Mutating a nanobody against 5-formyltetrahydrofolate cyclo-ligase

The target is 5-formyltetrahydrofolate cyclo-ligase from Rhodospirillales: MTADKDSLRSHLRMDRRRAHHFWGGKAALQVQDHVLRHLEKSEDRIVAGYWPIGSEMDPRPLMMTLQDRGEHLALPVVTAIEAPLAFRSFTFADDLQPGLCSTQEPLPGQPFVRPTLLLVPLLGFDKRGFRLGQGGGYYDRTLADLRANGAIQAIGLAYAVQQIDKLPDEAHDQKLDAIVTEEGFIKP

Starting nanobody, numbered sequentially along the chain: QVQLQESGGGLVQAGGSLRLSCAASGSSGIIDIMGWYRQAPGKEREFVAGIVRDGITNYADSVKGRFTISRDNAKNTVYLQMNSLKPEDTAVYYCAVDVIDDSDPETYDRPEPDYWGQGTQVTVSS

Here is the predicted structure of the unmutated complex.
């Protein structure tokens, strides 16, 4: 199963790359529209997005629209290898810096915050709400930690081609509450 | 290092047709995606059509039904048949390719095409 997961990741990266090149910027706007149809305006929401790496579905159009309507944003910070992610406050006027895992992170002057909505990048997903990531386990640990300490909504963002019939899953895997692709909003 | 040689551009009247081709050489990896992009004056470069080595194709909405992409894997050559041309199709057309190389795992996840041609001008007069 471990070798199968690595082979699956390579295949899914290739499929995601193809989708990114074919649908990239248009798909990001479609994902934005699908999320916003299912998400009421809230001034109390803290939305943790991500700064896309490689061919990840780009959440930035959605993040910018949420910021423009008054919602608070955050981005993940890697504090230690194999630890849950922390989150710092973010606005699109802010500068970013490289992080421990080649991520882009808010500068240290930005306060740590606890998100109430988490946008989650992924390589693969299934209709049960399981996801396959890069293999570092950061989002599973982060969701487990956040859910232990309060309510949080986790929405995966992906291209439709990243859907698998049934992903291999483990006892520690955390389910997403929704997955959104250019084709629509999926509730597991 | 991949080199791309585009041909087939030119001047054509509205309603006319052109066929672009782009031959790729020098790759040590597998050429997975071959595609066409275009850039009109004062506009950003936009995707037109793409084809993967397995034969799956995709088209921008503005060209669906008028343009057909195909490839010859033995020659590493991609073609774009452009029919029913409109003045808004006027642009520089760029060939682009993606390469998969097992010795470089980053080739599976790069967000931009790996190699670009120099472009060929297509001008559609009214």
């Amino acid at each position: 199963m471990t070798a199968d997961k690595d082979s699956l990741r390579s295949h899914l990266r290739m499929d995601r790359r193809r989708a990114h090149h074919f649908w990239g910027g248009k798909a990001a706007l479609q994902v934005q529209d699908h999320v916003l149809r299912h998400l009421e305006k809230s001034e109390d929401r803290i939305v943790a997005g991500y700064w896309p790496i490689g061919s990840e579905m780009d959440p930035r159009p959605l993040m910018m629209t949420l910021q423009d309507r008054g919602e608070h944003l955050a981005l993940p910070v890697v504090t230690a290898i194999e630890a849950p992610l922390a989150f710092r406050s973010f606005t699109f006027a802010d500068d970013l810096q490289p992080g421990l895992c080649s991520t882009q992170e808010p500068l240290p002057g930005q306060p740590f915050v606890r998100p109430t909505l988490l946008l989650v990048p992924l390589l693969g997903f299934d209709k049960r709400g399981f996801r396959l990531g890069q293999g570092g386990g950061y989002y599973d640990r982060t969701l487990a930690d956040l859910r232990a300490n309060g309510a949080i909504q986790a929405i995966g963002l992906a291209y439709a081609v990243q859907q698998i019939d049934k992903l291999p899953d483990e006892a520690h895997d955390q389910k997403l509450d929704a997955i959104v692709t250019e084709e629509g909003f999926i509730k597991p | 290092q991949v080199q791309l040689q585009e041909s087939g551009g030119g001047l054509v009247q509205a309603g006319g047709s052109l066929r672009l081709s782009c031959a790729a050489s020098g790759s040590s990896g597998i050429i997975d995606i071959m595609g066409w992009y275009r850039q009109a004056p004062g506009k950003e470069r936009e995707f037109v059509a793409g084809i993967v080595r397995d034969g799956i194709t995709n088209y921008a909405d503005s060209v669906k039904g008028r343009f057909t992409i195909s490839r010859d894997n033995a020659k590493n050559t991609v073609y774009l048949q452009m029919n029913s041309l409109k003045p808004e199709d006027t642009a520089v057309y760029y060939c682009a390719v993606d390469v998969i190389d097992d010795s470089d795992p980053e080739t599976y996840d790069r967000p931009e095409p790996d190699y670009w041609g120099q472009g060929t001008q297509v001008t559609v007069s009214s």

All structures and binding effects here are computed by a model, not measured.

1. With the starting nanobody as the reference, what does Thr57Arg do to a CDR2 position that grazes target Phe22? Prediction: The design is about as likely to bind, and the reference stays. Arg57 finds no lasting partner on the target, which may explain why its charge adds nothing.

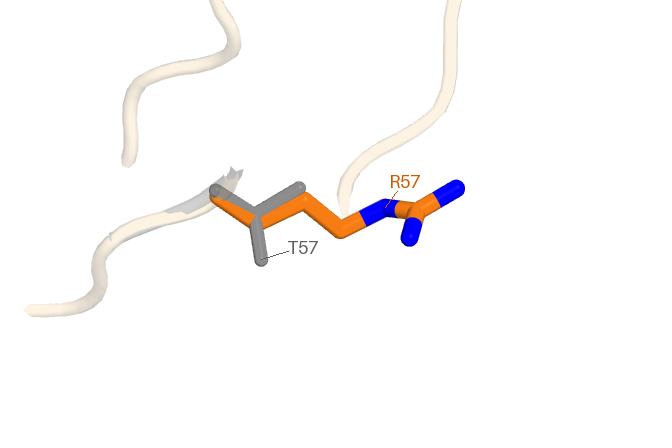
Thr57Arg, old side chain gray and new orange, with no target residue (blue in other close-ups) near enough to draw. These views use one predicted model apiece and draw its polar contacts as dashes; the text goes by what most predictions agree on, which may be fewer bonds.

2. Tyr108 in CDR3 rests against target Arg13. How does Tyr108Asn fare? Prediction: Binding is more likely, and this design becomes the reference. Asn108 only brushes target Arg13 and Arg17, so contacts do not explain the gain. A small polar residue may sit more easily among these arginines than a bulky ring.

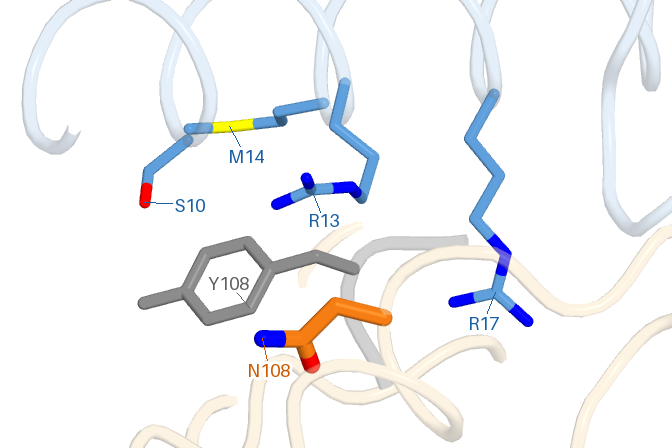
Tyr108Asn with target Ser10, Arg13, Met14 and Arg17.

3. What follows from Pro111Thr, where the CDR3 proline lies against target Gly54 and hydrogen-bonds through its backbone to target His21? Prediction: The design is far less likely to bind. Thr111 touches target His20 and Gly54, but binder positions 110 and 111 both lose their backbone bonds to His21, which now meets binder Ile33 and Tyr37. A branched side chain may shift the loop.

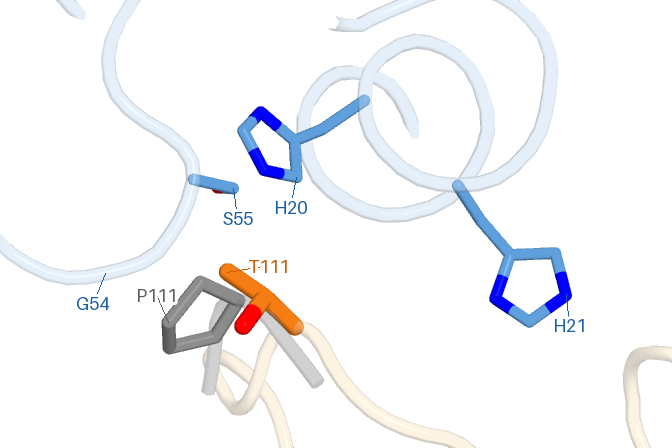
Pro111Thr with target His20, His21, Gly54 and Ser55.

4. The backbone of CDR3 Glu112 hydrogen-bonds to target Arg17. What happens with Glu112Ile? Prediction: Binding becomes far less likely. The model cannot place this nanobody reliably, so its contacts offer no explanation.

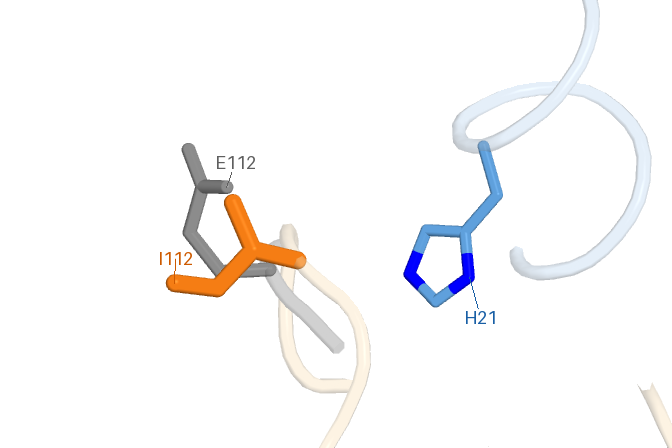
Glu112Ile with target His21.

5. How does Val52Thr affect a CDR2 site nestled against target Arg18 and Phe22? Prediction: The model finds binding more likely, and the mutation joins the reference. Thr52 keeps both contacts. Threonine is close to valine in shape, and its hydroxyl may better suit a spot bordering a charged arginine.

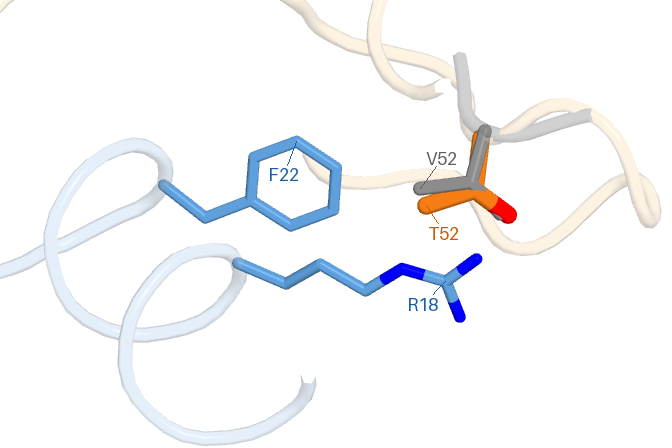
Val52Thr with target Arg18 and Phe22.

6. Gly50 in CDR2 just reaches target Phe22. What does Gly50Glu do? Prediction: This design is much less likely to bind. Glu50 forms salt bridges with target Arg17 and Arg18 and touches Met14, but the nanobody docks differently. The original arrangement probably has no room for glutamate, and the new bridges seem not to compensate.

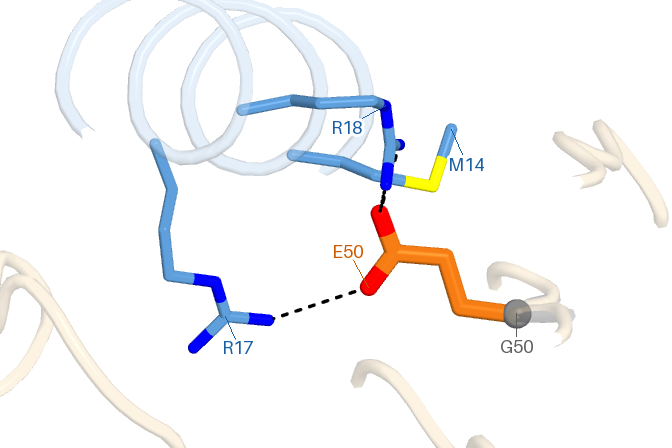
Gly50Glu with target Met14, Arg17 and Arg18, the old binder overlaid on the new pose.

7. What comes of Ile51Leu+Thr52Ala+Asn58Trp+Glu112Asp? In CDR2, Ile51 grazes target Phe22, Thr52 contacts target Arg18 and Phe22, and Asn58 lies against target Phe22 and Trp23 while hydrogen-bonding to the Phe22 backbone. In CDR3, Glu112 makes its backbone bond to target Arg17. Prediction: Together they make binding less likely. Leu51 has no lasting contact, Ala52 only skims Arg18, Trp58 keeps the aromatic contacts without the hydrogen bond, and Asp112 loses the Arg17 bond. Any of these losses could matter, and no single mutation can be blamed.

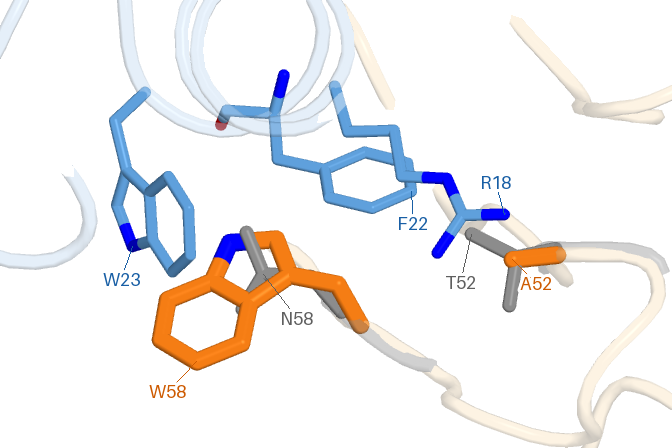
Asn58Trp and Thr52Ala with target Arg18, Phe22 and Trp23.

8. Asp54 in CDR2 forms a salt bridge with target Arg18. How does Asp54Gln compare? Prediction: It is far less likely to bind than the reference. Gln54 makes no stable contact, binder Thr52 parts from Arg18, and binder Asp109 from target Gly54. The negative charge may hold Arg18 where its neighbors can pack against it.

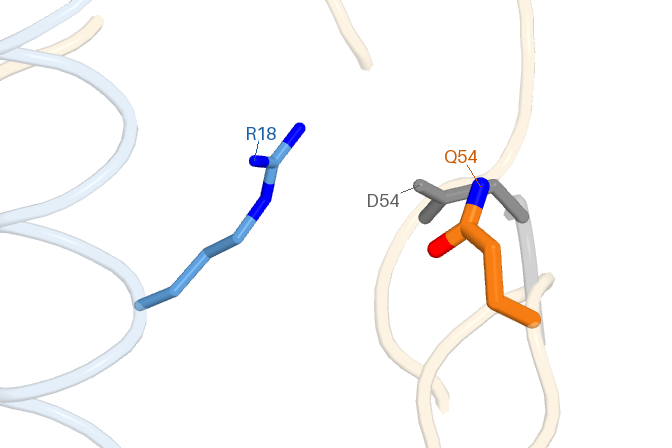
Asp54Gln with target Arg18.

9. What is the effect of Asp109Asn, where the CDR3 aspartate salt-bridges target Arg16, touches target Arg13 and Gly54, and hydrogen-bonds to the backbone and side chain of target Ser55? Prediction: By the model, binding is less likely. Asn109 keeps the Ser55 bonds but loses the packing, and the salt bridge becomes a hydrogen bond. With shape nearly unchanged, the missing charge is the probable cause.

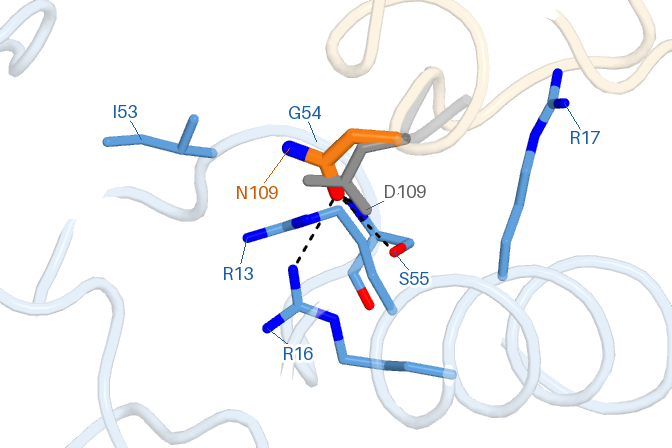
Asp109Asn with target residues including Arg13, Arg16, Gly54 and Ser55.

10. Pro113 in CDR3 has only glancing contact with target His21. What does Pro113Asn change? Prediction: The likelihood of binding falls sharply. Asn113 has no steady partner. Binder Asn108 gains a backbone bond to target Arg17, but binder Asp98 and Arg110 lose their hydrogen bonds to His21, as does binder Asn58 to target Phe22. Proline's rigidity may be what holds the loop in position.

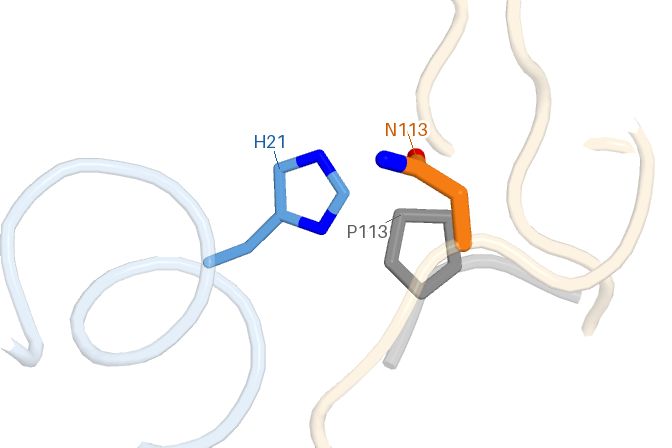
Pro113Asn with target His21.

11. How does Asp98Glu fare, given that this CDR3 aspartate sits against target Arg17 and His21, salt-bridging the first and hydrogen-bonding the second? Prediction: The design is less likely to bind. Glu98 makes the same contacts, so they do not explain the result. Its extra length may be awkward to accommodate.

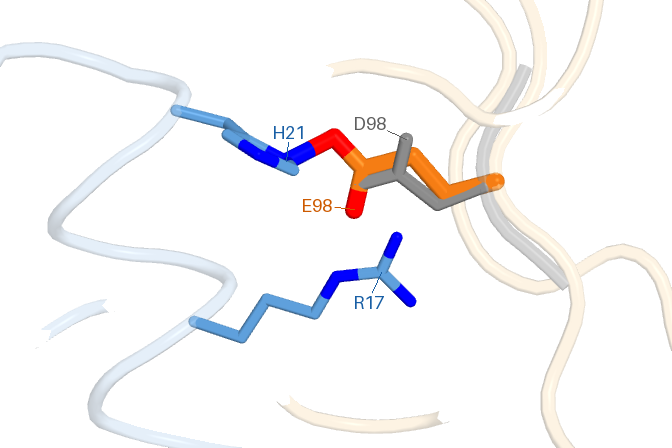
Asp98Glu with target Arg17 and His21.

12. Arg110 in CDR3 hydrogen-bonds through its backbone to target Arg17 and His21. What about Arg110Ile? Prediction: Binding is much less likely. Ile110 keeps only the Arg17 bond, and binder Glu112 loses its own bond to that residue. New hydrogen bonds join binder Asn58 to target Trp23 and binder Asn108 to Arg17. A branched, hydrophobic side chain may distort this stretch of backbone.

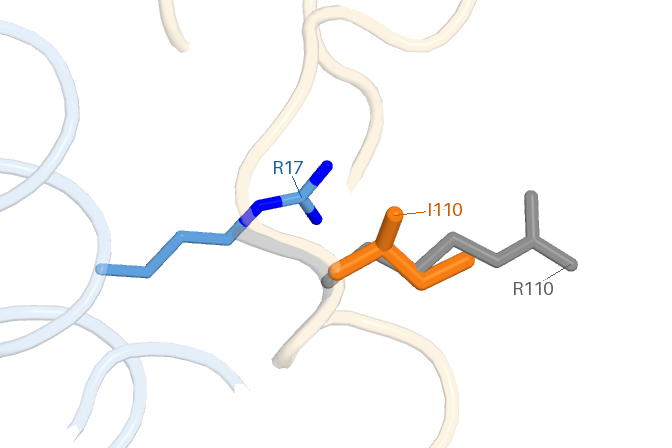
Arg110Ile with target Arg17.

13. What does Asp109Gln do at the CDR3 position that pairs with target Arg16 and contacts target Arg13, Gly54 and Ser55? Prediction: The model rates it less likely to bind. Gln109 still touches Arg13 and hydrogen-bonds to target Arg16 and Gln134, but gives up the salt bridge, the Gly54 contact and all but the backbone-to-backbone bond with Ser55. As with asparagine, lost charge probably matters.

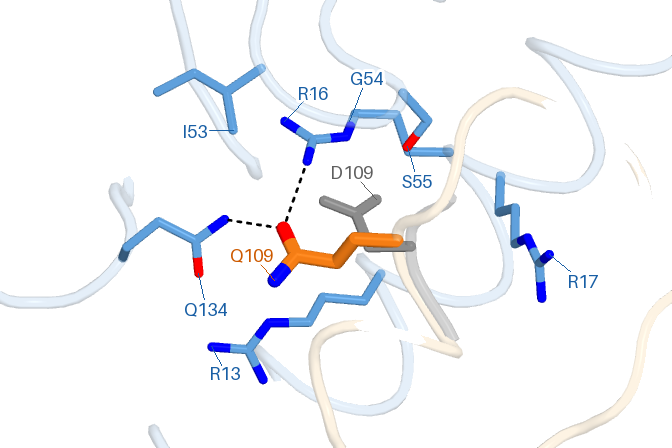
Asp109Gln with target residues including Arg13, Arg16, Ser55 and Gln134.

14. With Thr52 now in the reference, how does Glu112Ile affect the CDR3 residue whose backbone bonds to target Arg17? Prediction: Again, binding is far less likely. Ile112 keeps that bond, but binder Val99 loses its backbone bond to Arg17 and binder Asp109 leaves target Gly54. Glutamate may support the loop's shape or complement the positive charge nearby.

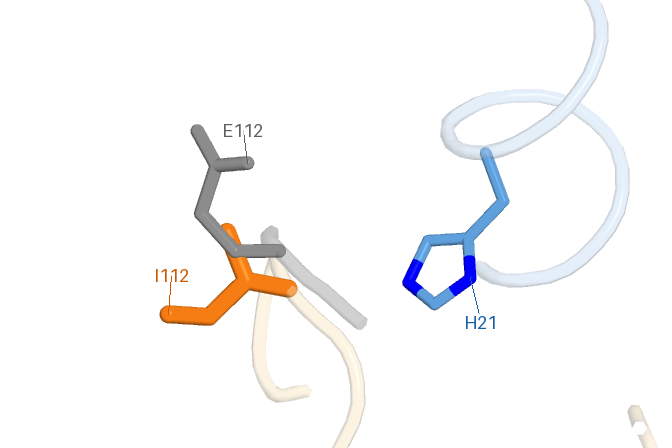
Glu112Ile with target His21.

15. What results from Gly29Leu+Val99Ile+Arg110Ser+Pro111Ala? Gly29 in CDR1 has no lasting target contact. In CDR3, backbone hydrogen bonds link Val99 and Arg110 to target Arg17, and Arg110 and Pro111 to target His21, while Pro111 also touches target Gly54. Prediction: This design is more likely to bind and becomes the reference. Leu29 makes no steady contact, Ile99 and Ala111 keep their predecessors' contacts, and Ser110 retains only the His21 bond. Binder Asn108 gains a backbone bond to Arg17, while binder Asp98 loses its salt bridge, Glu112 its Arg17 bond and Asp109 its Gly54 contact. These changes do not readily explain the gain. Smaller residues at 110 and 111 might help the loop settle, but no mutation can be credited alone.

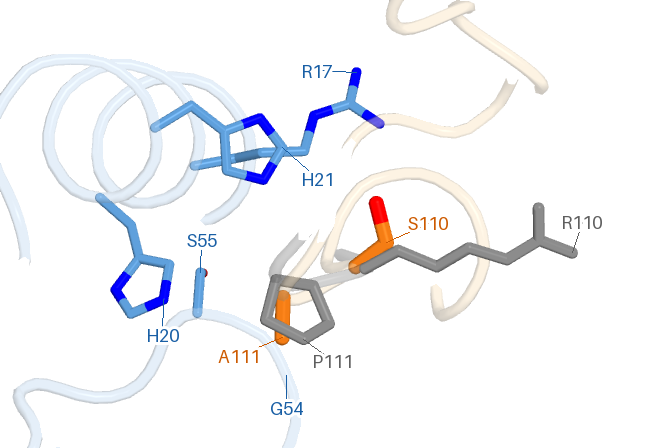
Pro111Ala and Arg110Ser with target Arg17, His20, His21, Gly54 and Ser55.

The best design carries Gly29Leu+Val52Thr+Val99Ile+Tyr108Asn+Arg110Ser+Pro111Ala. By the model, it is far more likely to bind than the starting nanobody, and its interface is predicted with confidence.

Final sequence: QVQLQESGGGLVQAGGSLRLSCAASGSSLIIDIMGWYRQAPGKEREFVAGITRDGITNYADSVKGRFTISRDNAKNTVYLQMNSLKPEDTAVYYCAVDIIDDSDPETNDSAEPDYWGQGTQVTVSS

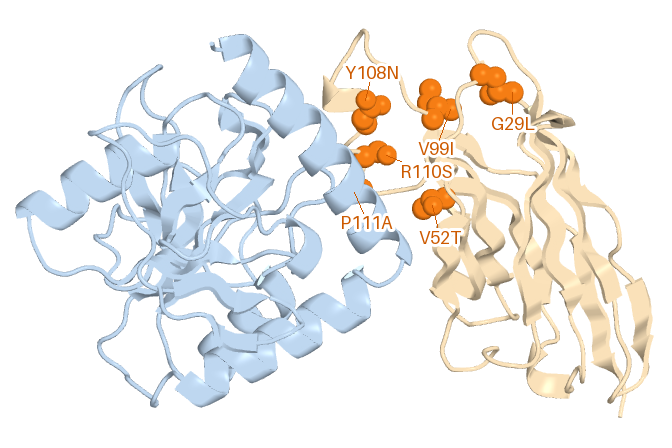
The final complex, target pale blue and binder pale orange, with side chains that differ from the start as orange spheres.

The predictions favor a binder that meets this arginine-rich, largely helical surface with well-placed acids. Binder Asp32 and Asp54 pair with target Arg18, Asp109 with target Arg16, Asp114 with target Arg17, and Asp61 with target Lys26. Of these, only 54 and 109 are tested, and both prefer aspartate to a neutral amide. Binder position 98 prefers aspartate to the longer glutamate.

Around target Phe22, the favored design packs Ile33, Phe47, Thr52 and Asn58, and keeps Gly50. CDR3 holds target Arg17 and His21 largely through its backbone, and fares best with Asn108, Glu112 and Pro113, with small residues accepted at 110 and 111. The predictions argue against glutamate at binder position 50, asparagine at 113, and the branched side chains tried at 110 to 112, even where new contacts appear.